A phenylalanine at the end of a helix, flanked by leucine, methionine and valine with glutamates on either side, marks this site on a YueH-like family protein from Staphylococcaceae.

Target sequence: MALLINKRFIDEGKTIDVYLFEALNNQIIIAIPDWFWSYQMAMTLDEETCFEAILMQLFVFKEEEEAESIASQLTDWIETYKKEKD

The starting design is a 92-residue minibinder: NPLRRKTVFFRDRFVKRQEKTGSTIGYAQSAQHFKNVFLLLEPQFPQAKEAVGKLDEIIVLVEDQENLDYDRIIELMDEVIALVEEMIELSN

Backbone model:
């Protein structure tokens, strides 16, 4: 059973729920239902690559500065999860 | 113009990537998104069709992680930006 973690942040005055969970083959999934968006990536990515990959997804539908801020927050949560797992 | 701004942002992030680590995970997917936007513009602008072709080449090049041709990819991104600028001029 994959561990499901819920995190929250404020975006434009609204609380946004973020779900992080593991998938097969050492993958992690980020899901933000309010944005109808999810993204799967390998947990083996280093922090900088993780940030860039997430940023490349988000800037498409978020203003660039907001996308950078959100990508940083998501990366931090993922890195914390990876450390706590082991 | 939002399209120009996002295309420039994409190019600038790629340049920064070249300077740091070389990993381009996520960039093929972003290039695909731009391609999908330009496909919707093709009926109105021949420049959009040309941009789709350049983005196709970018996708192929960024997926070759072991042999990244940074200069060619940046050149193609700059050409896409020029095509976007032409489309903006025609729309004013």
């Amino acid at each position: 059973m994959a561990l499901l973690i819920n995190k929250r942040f404020i975006d434009e005055g609204k609380t946004i729920d973020v779900y992080l969970f593991e998938a097969l083959n050492n993958q992690i999934i980020i899901a933000i239902p309010d944005w109808f968006w999810s993204y799967q990536m390998a947990m083996t990515l280093d922090e900088e690559t993780c940030f860039e990959a997430i940023l490349m997804q988000l800037f498409v539908f978020k203003e660039e500065e907001e996308a950078e801020s959100i990508a940083s927050q998501l990366t931090d949560w993922i890195e914390t999860y990876k450390k706590e797992k082991d | 113009n939002p399209l120009r701004r996002k295309t420039v942002f994409f190019r600038d992030r790629f340049v920064k990537r070249q300077e740091k680590t070389g990993s381009t995970i996520g960039y093929a997917q972003s290039a695909q998104h731009f391609k999908n936007v330009f496909l919707l513009l093709e009926p109105q602008f021949p420049q959009a069709k040309e941009a789709v072709g350049k983005l196709d080449e970018i996708i192929v090049l960024v997926e070759d992680q072991e042999n990244l041709d940074y200069d060619r990819i940046i050149e193609l991104m700059d050409e896409v930006i020029a095509l976007v600028e032409e489309m903006i001029e025609l729309s004013n």

Every structure here is modelled, and every statement about binding comes from a prediction rather than a measurement.

That phenylalanine is the target's F59. The binder's first helix lays F9 and F10 against it, while R5, K6, R13, R17 and K20 reach the target's glutamates. The second helix adds Y27, Q29, S30, H33 and F34. Each candidate is made from, and compared with, the best binder so far, called the reference.

## Candidate 1: F10V

Q: What happens when F10V puts a small, branched side chain in the first helix?

A: Predicted binding is far weaker. F10 rests against target M56 and F59, whereas the valine variant cannot be placed reliably. Valine may be too short to reach them, and it also suits helices poorly.

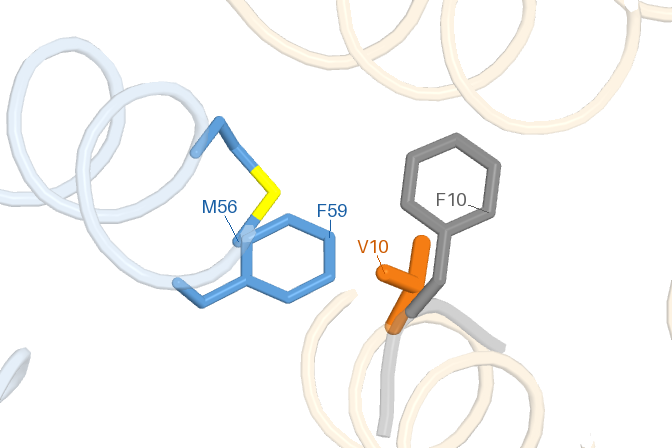
F10V beside target M56 and F59, with the old side chain gray, the new one orange and target residues blue. Here and below, any dashes link polar atoms that lie close in one sampled model; the text follows the consensus of the predictions, so the two can differ.

## Candidate 2: G26E

Q: How does G26E, in the loop before the second helix, fare?

A: It ranks about the same and is not kept. Glycine grazes target Y39, M56 and Q57. Glutamate settles against target A53, while binder R17 stops leaning on target E52, perhaps an even trade.

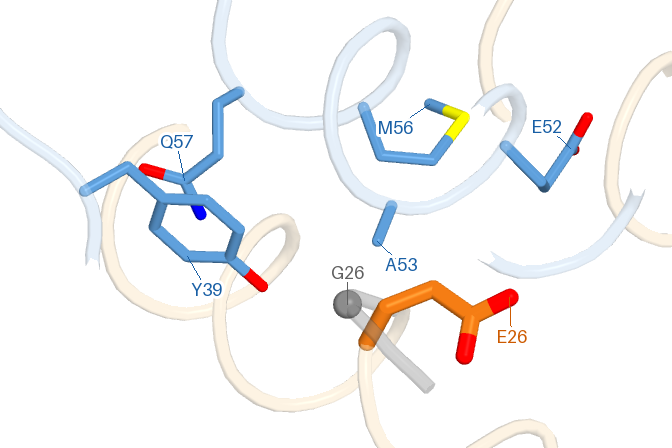
G26E near target Y39, A53, M56 and Q57.

## Candidate 3: F9L

Q: What does F9L, which removes a ring from the first helix, do?

A: Computed binding goes down. F9 spans target L55, F59, E64 and E68. The variant's position is uncertain, but leucine probably covers that broad surface less well.

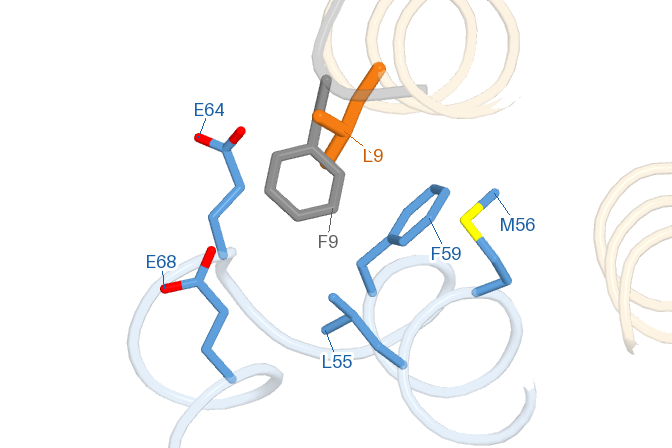
F9L with target L55, F59, E64 and E68.

## Candidate 4: R13K

Q: R13K keeps a positive charge on the first helix. How does it compare?

A: It ranks worse. R13 forms a salt bridge with target E52 and lies along L55 and M56. No dependable pose emerges with lysine, which suggests that arginine's reach and flat tip matter alongside its charge.

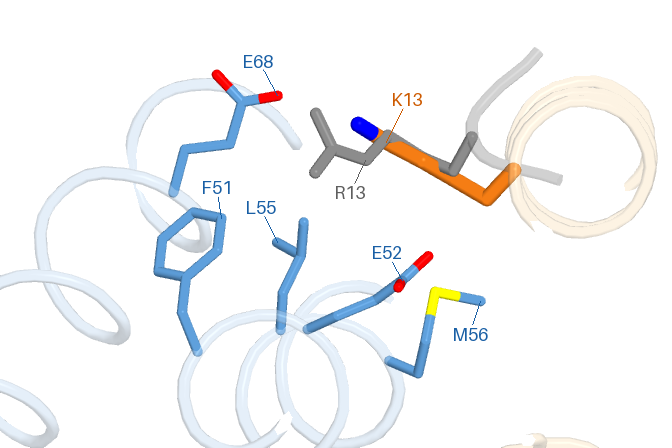
R13K with target E52, L55 and M56.

## Candidate 5: R5Q and Y27F

Q: What follows from R5Q in the first helix plus Y27F in the second?

A: The pair is predicted to destabilize the complex. Glutamine lacks the charge that R5 offers target E63 and E64, and phenylalanine lacks the hydroxyl of Y27, a residue that hydrogen-bonds to target E52. The new pose is unreliable, and either substitution could be responsible.

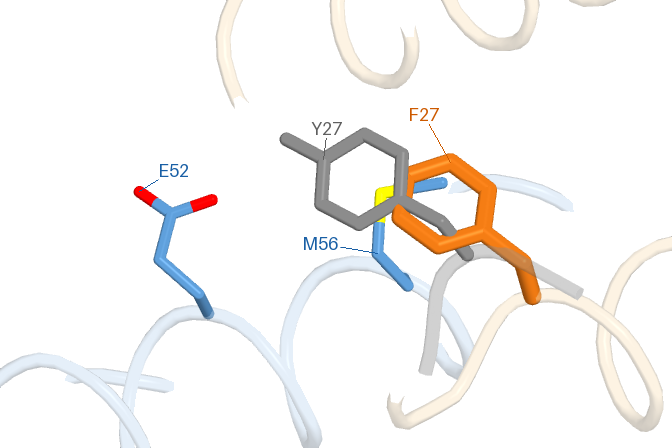
Y27F beside target E52 and M56.

## Candidate 6: K6H and R17N

Q: How do K6H and R17N, both on the first helix, affect the design?

A: It is predicted to bind far more weakly. K6 hydrogen-bonds to the target backbone at F59 and K62 and pairs with E64, while R17 pairs with target E48. Shorter, largely uncharged replacements probably give up these links, though the variant has no trustworthy placement and the effects cannot be separated.

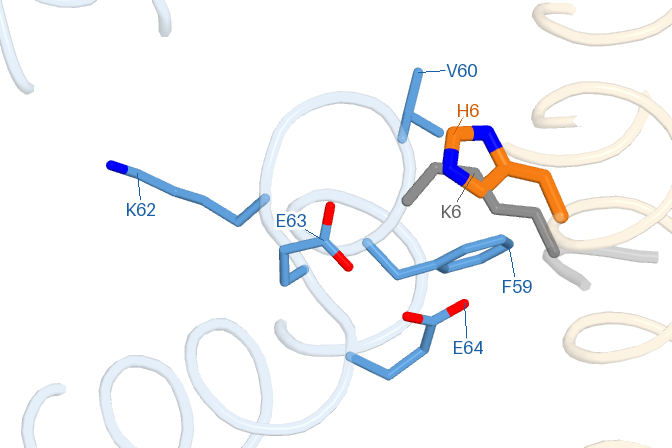
K6H near target F59, K62 and E64.

## Candidate 7: K6Y

Q: What about K6Y alone?

A: Computed binding drops steeply. The model finds no convincing arrangement, plausibly because a bulky, neutral ring cannot mimic lysine's charged tip between the target's backbone and E64.

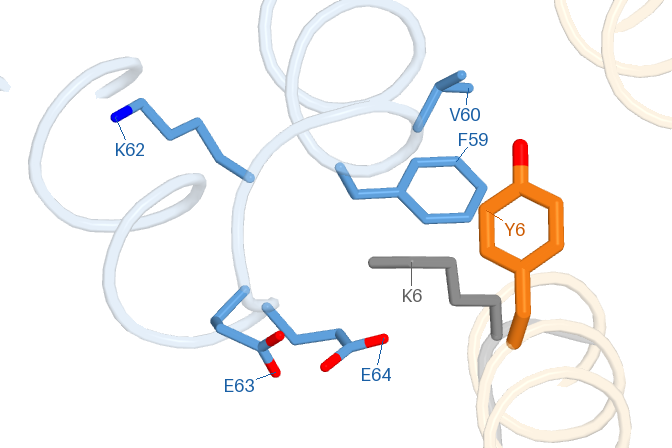
K6Y laid onto the earlier design's pose, near target F59, K62 and E64.

## Candidate 8: F10L

Q: How does F10L fare at the hydrophobic patch?

A: Predicted binding is stronger, and this becomes the reference. Leucine keeps the contact with target F59 but loses M56. Binder K6 now touches target F59 and binder S23 meets target T49, while binder F9, R13 and K20 give up some contact. These mixed shifts don't clearly explain the gain, though leucine is longer than valine and more comfortable in a helix.

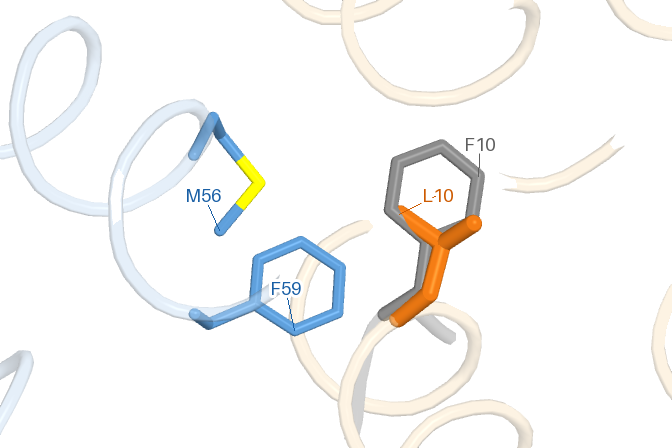
F10L beside target M56 and F59.

## Candidate 9: K6R

Q: What does K6R, exchanging one positive side chain for another, do?

A: The candidate ranks far worse. Arginine still bonds to the target backbone at F59, but switches from K62 to V60, and its salt bridge moves from E64 to E63. Its larger tip seems a poor match for this target loop.

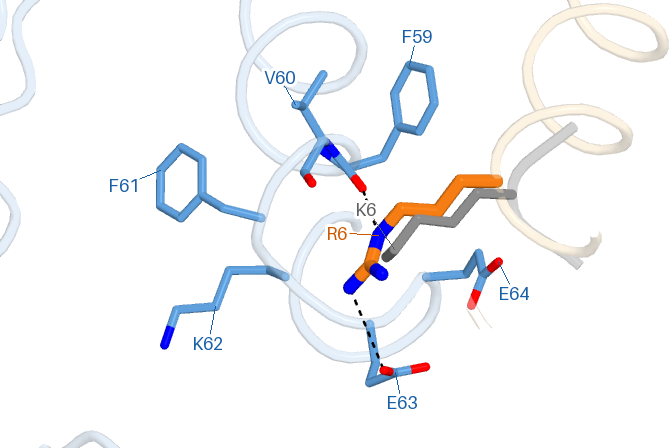
K6R with target F59, V60, K62, E63 and E64.

## Candidate 10: S30P

Q: What is the effect of S30P, early in the second helix?

A: Computed binding goes up sharply, so S30P joins F10L in the reference. Serine's hydrogen bond to the target's M56 backbone disappears, but proline nestles against both M56 and F59. Binder K20 also regains its salt bridge with target E48. A rigid, nonpolar ring may suit this greasy spot, and proline is often tolerated near the start of a helix.

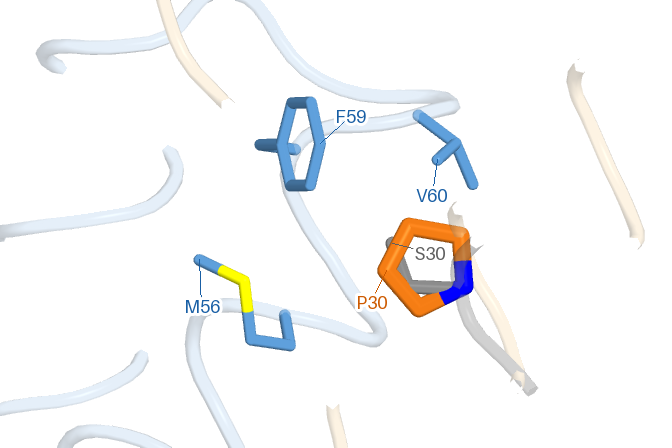
S30P with target M56, F59 and V60.

## Candidate 11: R5L and L10F

Q: What happens when R5L accompanies L10F, a return to phenylalanine?

A: Predicted binding is weaker. F10 recovers contact with target M56, but L5 only brushes target E64, where R5 forms salt bridges with E63 and E64. Binder R17 also loses its pairing with target E48. Lost charge pairing is a plausible cause, although neither substitution is isolated here.

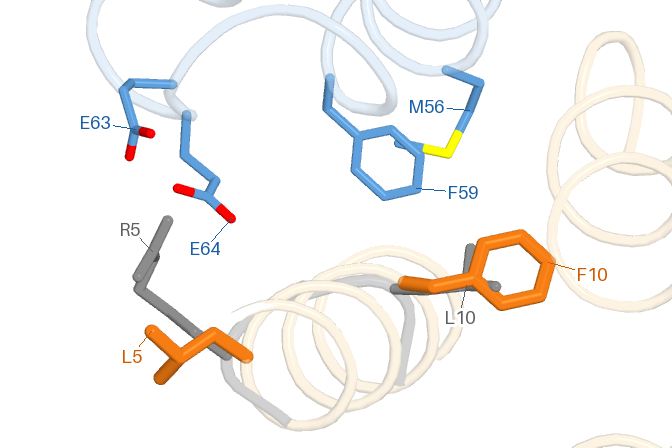
L10F and R5L with target M56, F59, E63 and E64.

## Candidate 12: G26N

Q: How does G26N in the binder's loop compare?

A: It is predicted to destabilize the complex greatly. In this reference, the G26 backbone hydrogen-bonds to target Q57, whereas asparagine makes no lasting contact. Some contacts appear elsewhere, but binder K6 stops nestling against target F59 and V60, and binder R17 loses its salt bridge. Since glutamate is tolerated in the starting design, the cost may be specific to asparagine or to the loop's present shape.

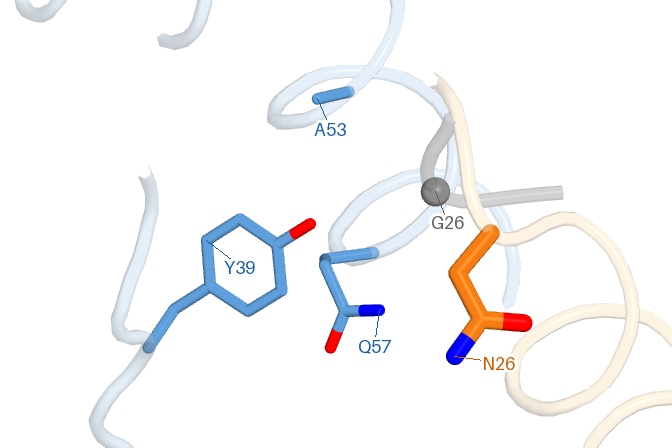
G26N near target Y39, A53 and Q57.

## Candidate 13: L10F and L55F

Q: What if L10F comes with L55F, in the binder's third helix?

A: This candidate is predicted to bind more tightly, and both substitutions enter the reference. F10 again touches target M56 as well as F59, and binder Y27 regains its close fit against target E52. Binder position 55 has no steady contact with the target before or after, so any effect there is probably indirect. Neither substitution can be credited alone.

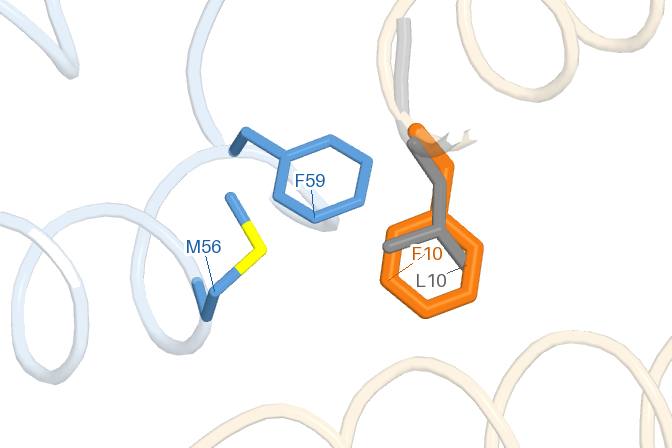
L10F beside target M56 and F59.

## Candidate 14: R17Q

Q: What does removing a first-helix charge through R17Q do?

A: Computed binding is essentially unchanged, and the reference keeps R17. Glutamine stays against target E52 but loses the salt bridge to E48 and the hydrogen bond to T49. These may count for little because binder K20 also pairs with target E48.

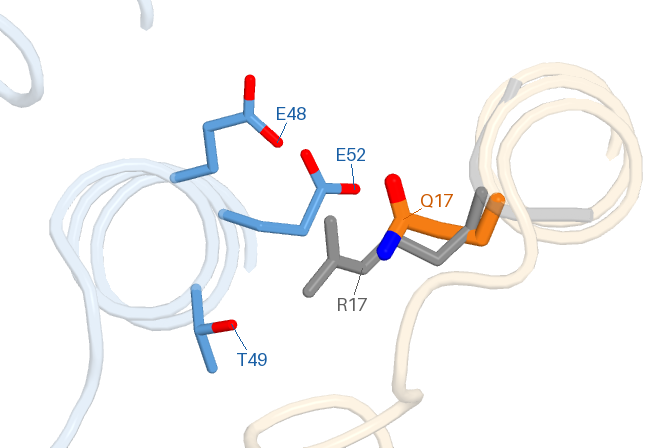
R17Q with target E48, T49 and E52.

## Candidate 15: F9A and S23E

Q: How do F9A in the first helix and S23E in the loop fare together?

A: They rank far worse. Alanine keeps target F59 but loses L55 and E64, and binder P30 slips off target F59. Position 23 only skims target T49 with either side chain. The missing ring is the likelier cause, in line with F9L, but S23E may contribute.

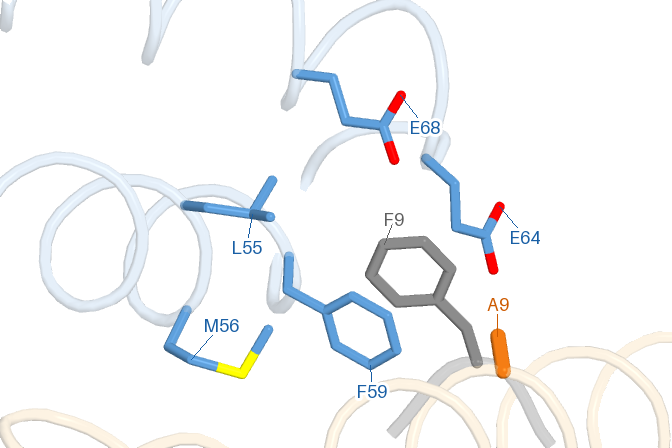
F9A with target L55, F59 and E64.

## Candidate 16: K6R

Q: How does K6R behave in the current reference?

A: Predicted binding is again much weaker. This time arginine keeps the hydrogen bonds to the target backbone at F59 and K62, but it leans on F59 instead of V60 and loses the E64 salt bridge. Both arginine candidates lack that bridge, which hints at its importance.

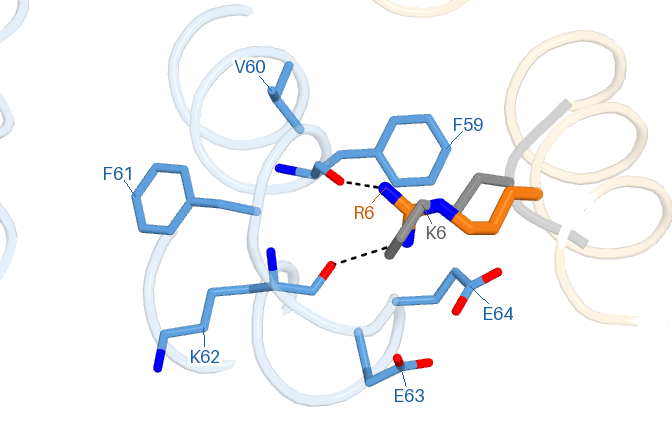
K6R near target F59, V60, K62 and E64.

## Candidate 17: K6N

Q: What about K6N, which brings a short, polar side chain?

A: Computed binding goes down a long way. Asparagine makes only glancing contact with target F59 and V60, apparently too short for lysine's backbone bonds and lacking its charge. Binder R5 loses its own salt bridge to target E64 as well.

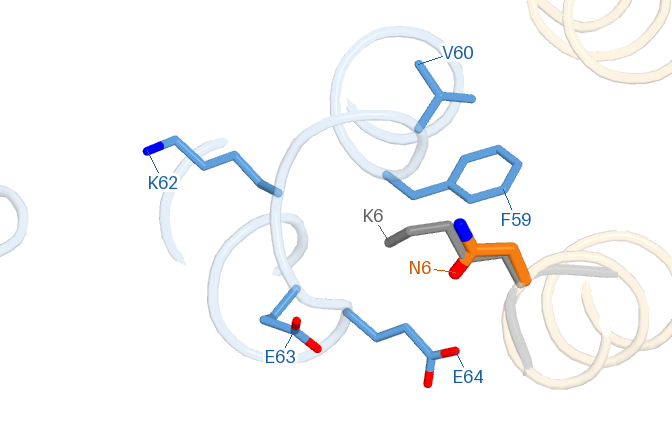
K6N near target F59, V60, K62 and E64.

## Candidate 18: E19N

Q: What does E19N, late in the first helix, change?

A: The ranking holds about level, and the substitution is not kept. Neither side chain engages the target consistently, which probably explains the indifference.

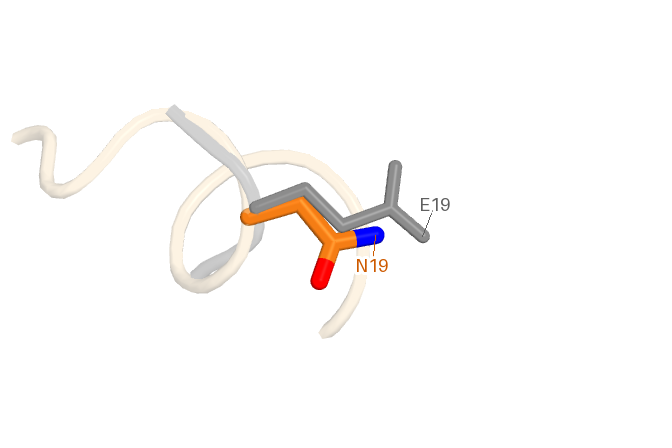
E19N, with no target residue close enough to be drawn.

## What this target wants

The best design overall is candidate 13: NPLRRKTVFFRDRFVKRQEKTGSTIGYAQPAQHFKNVFLLLEPQFPQAKEAVGKFDEIIVLVEDQENLDYDRIIELMDEVIALVEEMIELSN

It ranks far better than the start and has a confidently predicted interface. It differs only by S30P and L55F, since position 10 has returned to phenylalanine.

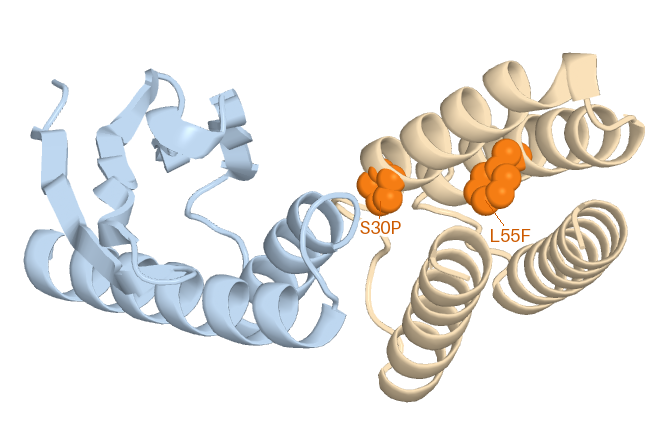
The final complex, with the target pale blue, the binder pale orange and the side chains changed by S30P and L55F as orange spheres.

The predictions favor a nonpolar cover over target L55, M56 and F59. On the binder, that means phenylalanine at 9, phenylalanine or leucine at 10, and proline at 30, which gives the largest predicted gain. Avoid shrinking F9 or putting valine at 10. Binder F55 belongs to the best design, but its own contribution is unresolved.

Around that patch, the predictions favor positive side chains of a particular shape. Lysine at binder position 6 is the clearest case: it links the target's backbone to E64, and every candidate that replaces it ranks far worse, even with arginine. At 13 the preference reverses, with arginine favored over lysine opposite target E52.

Keeping binder R5 and Y27 is prudent, though the evidence comes only from paired substitutions, and asparagine is best avoided at 26. There appears to be more freedom at 17 and 19, where glutamine and asparagine, respectively, leave predicted binding about the same.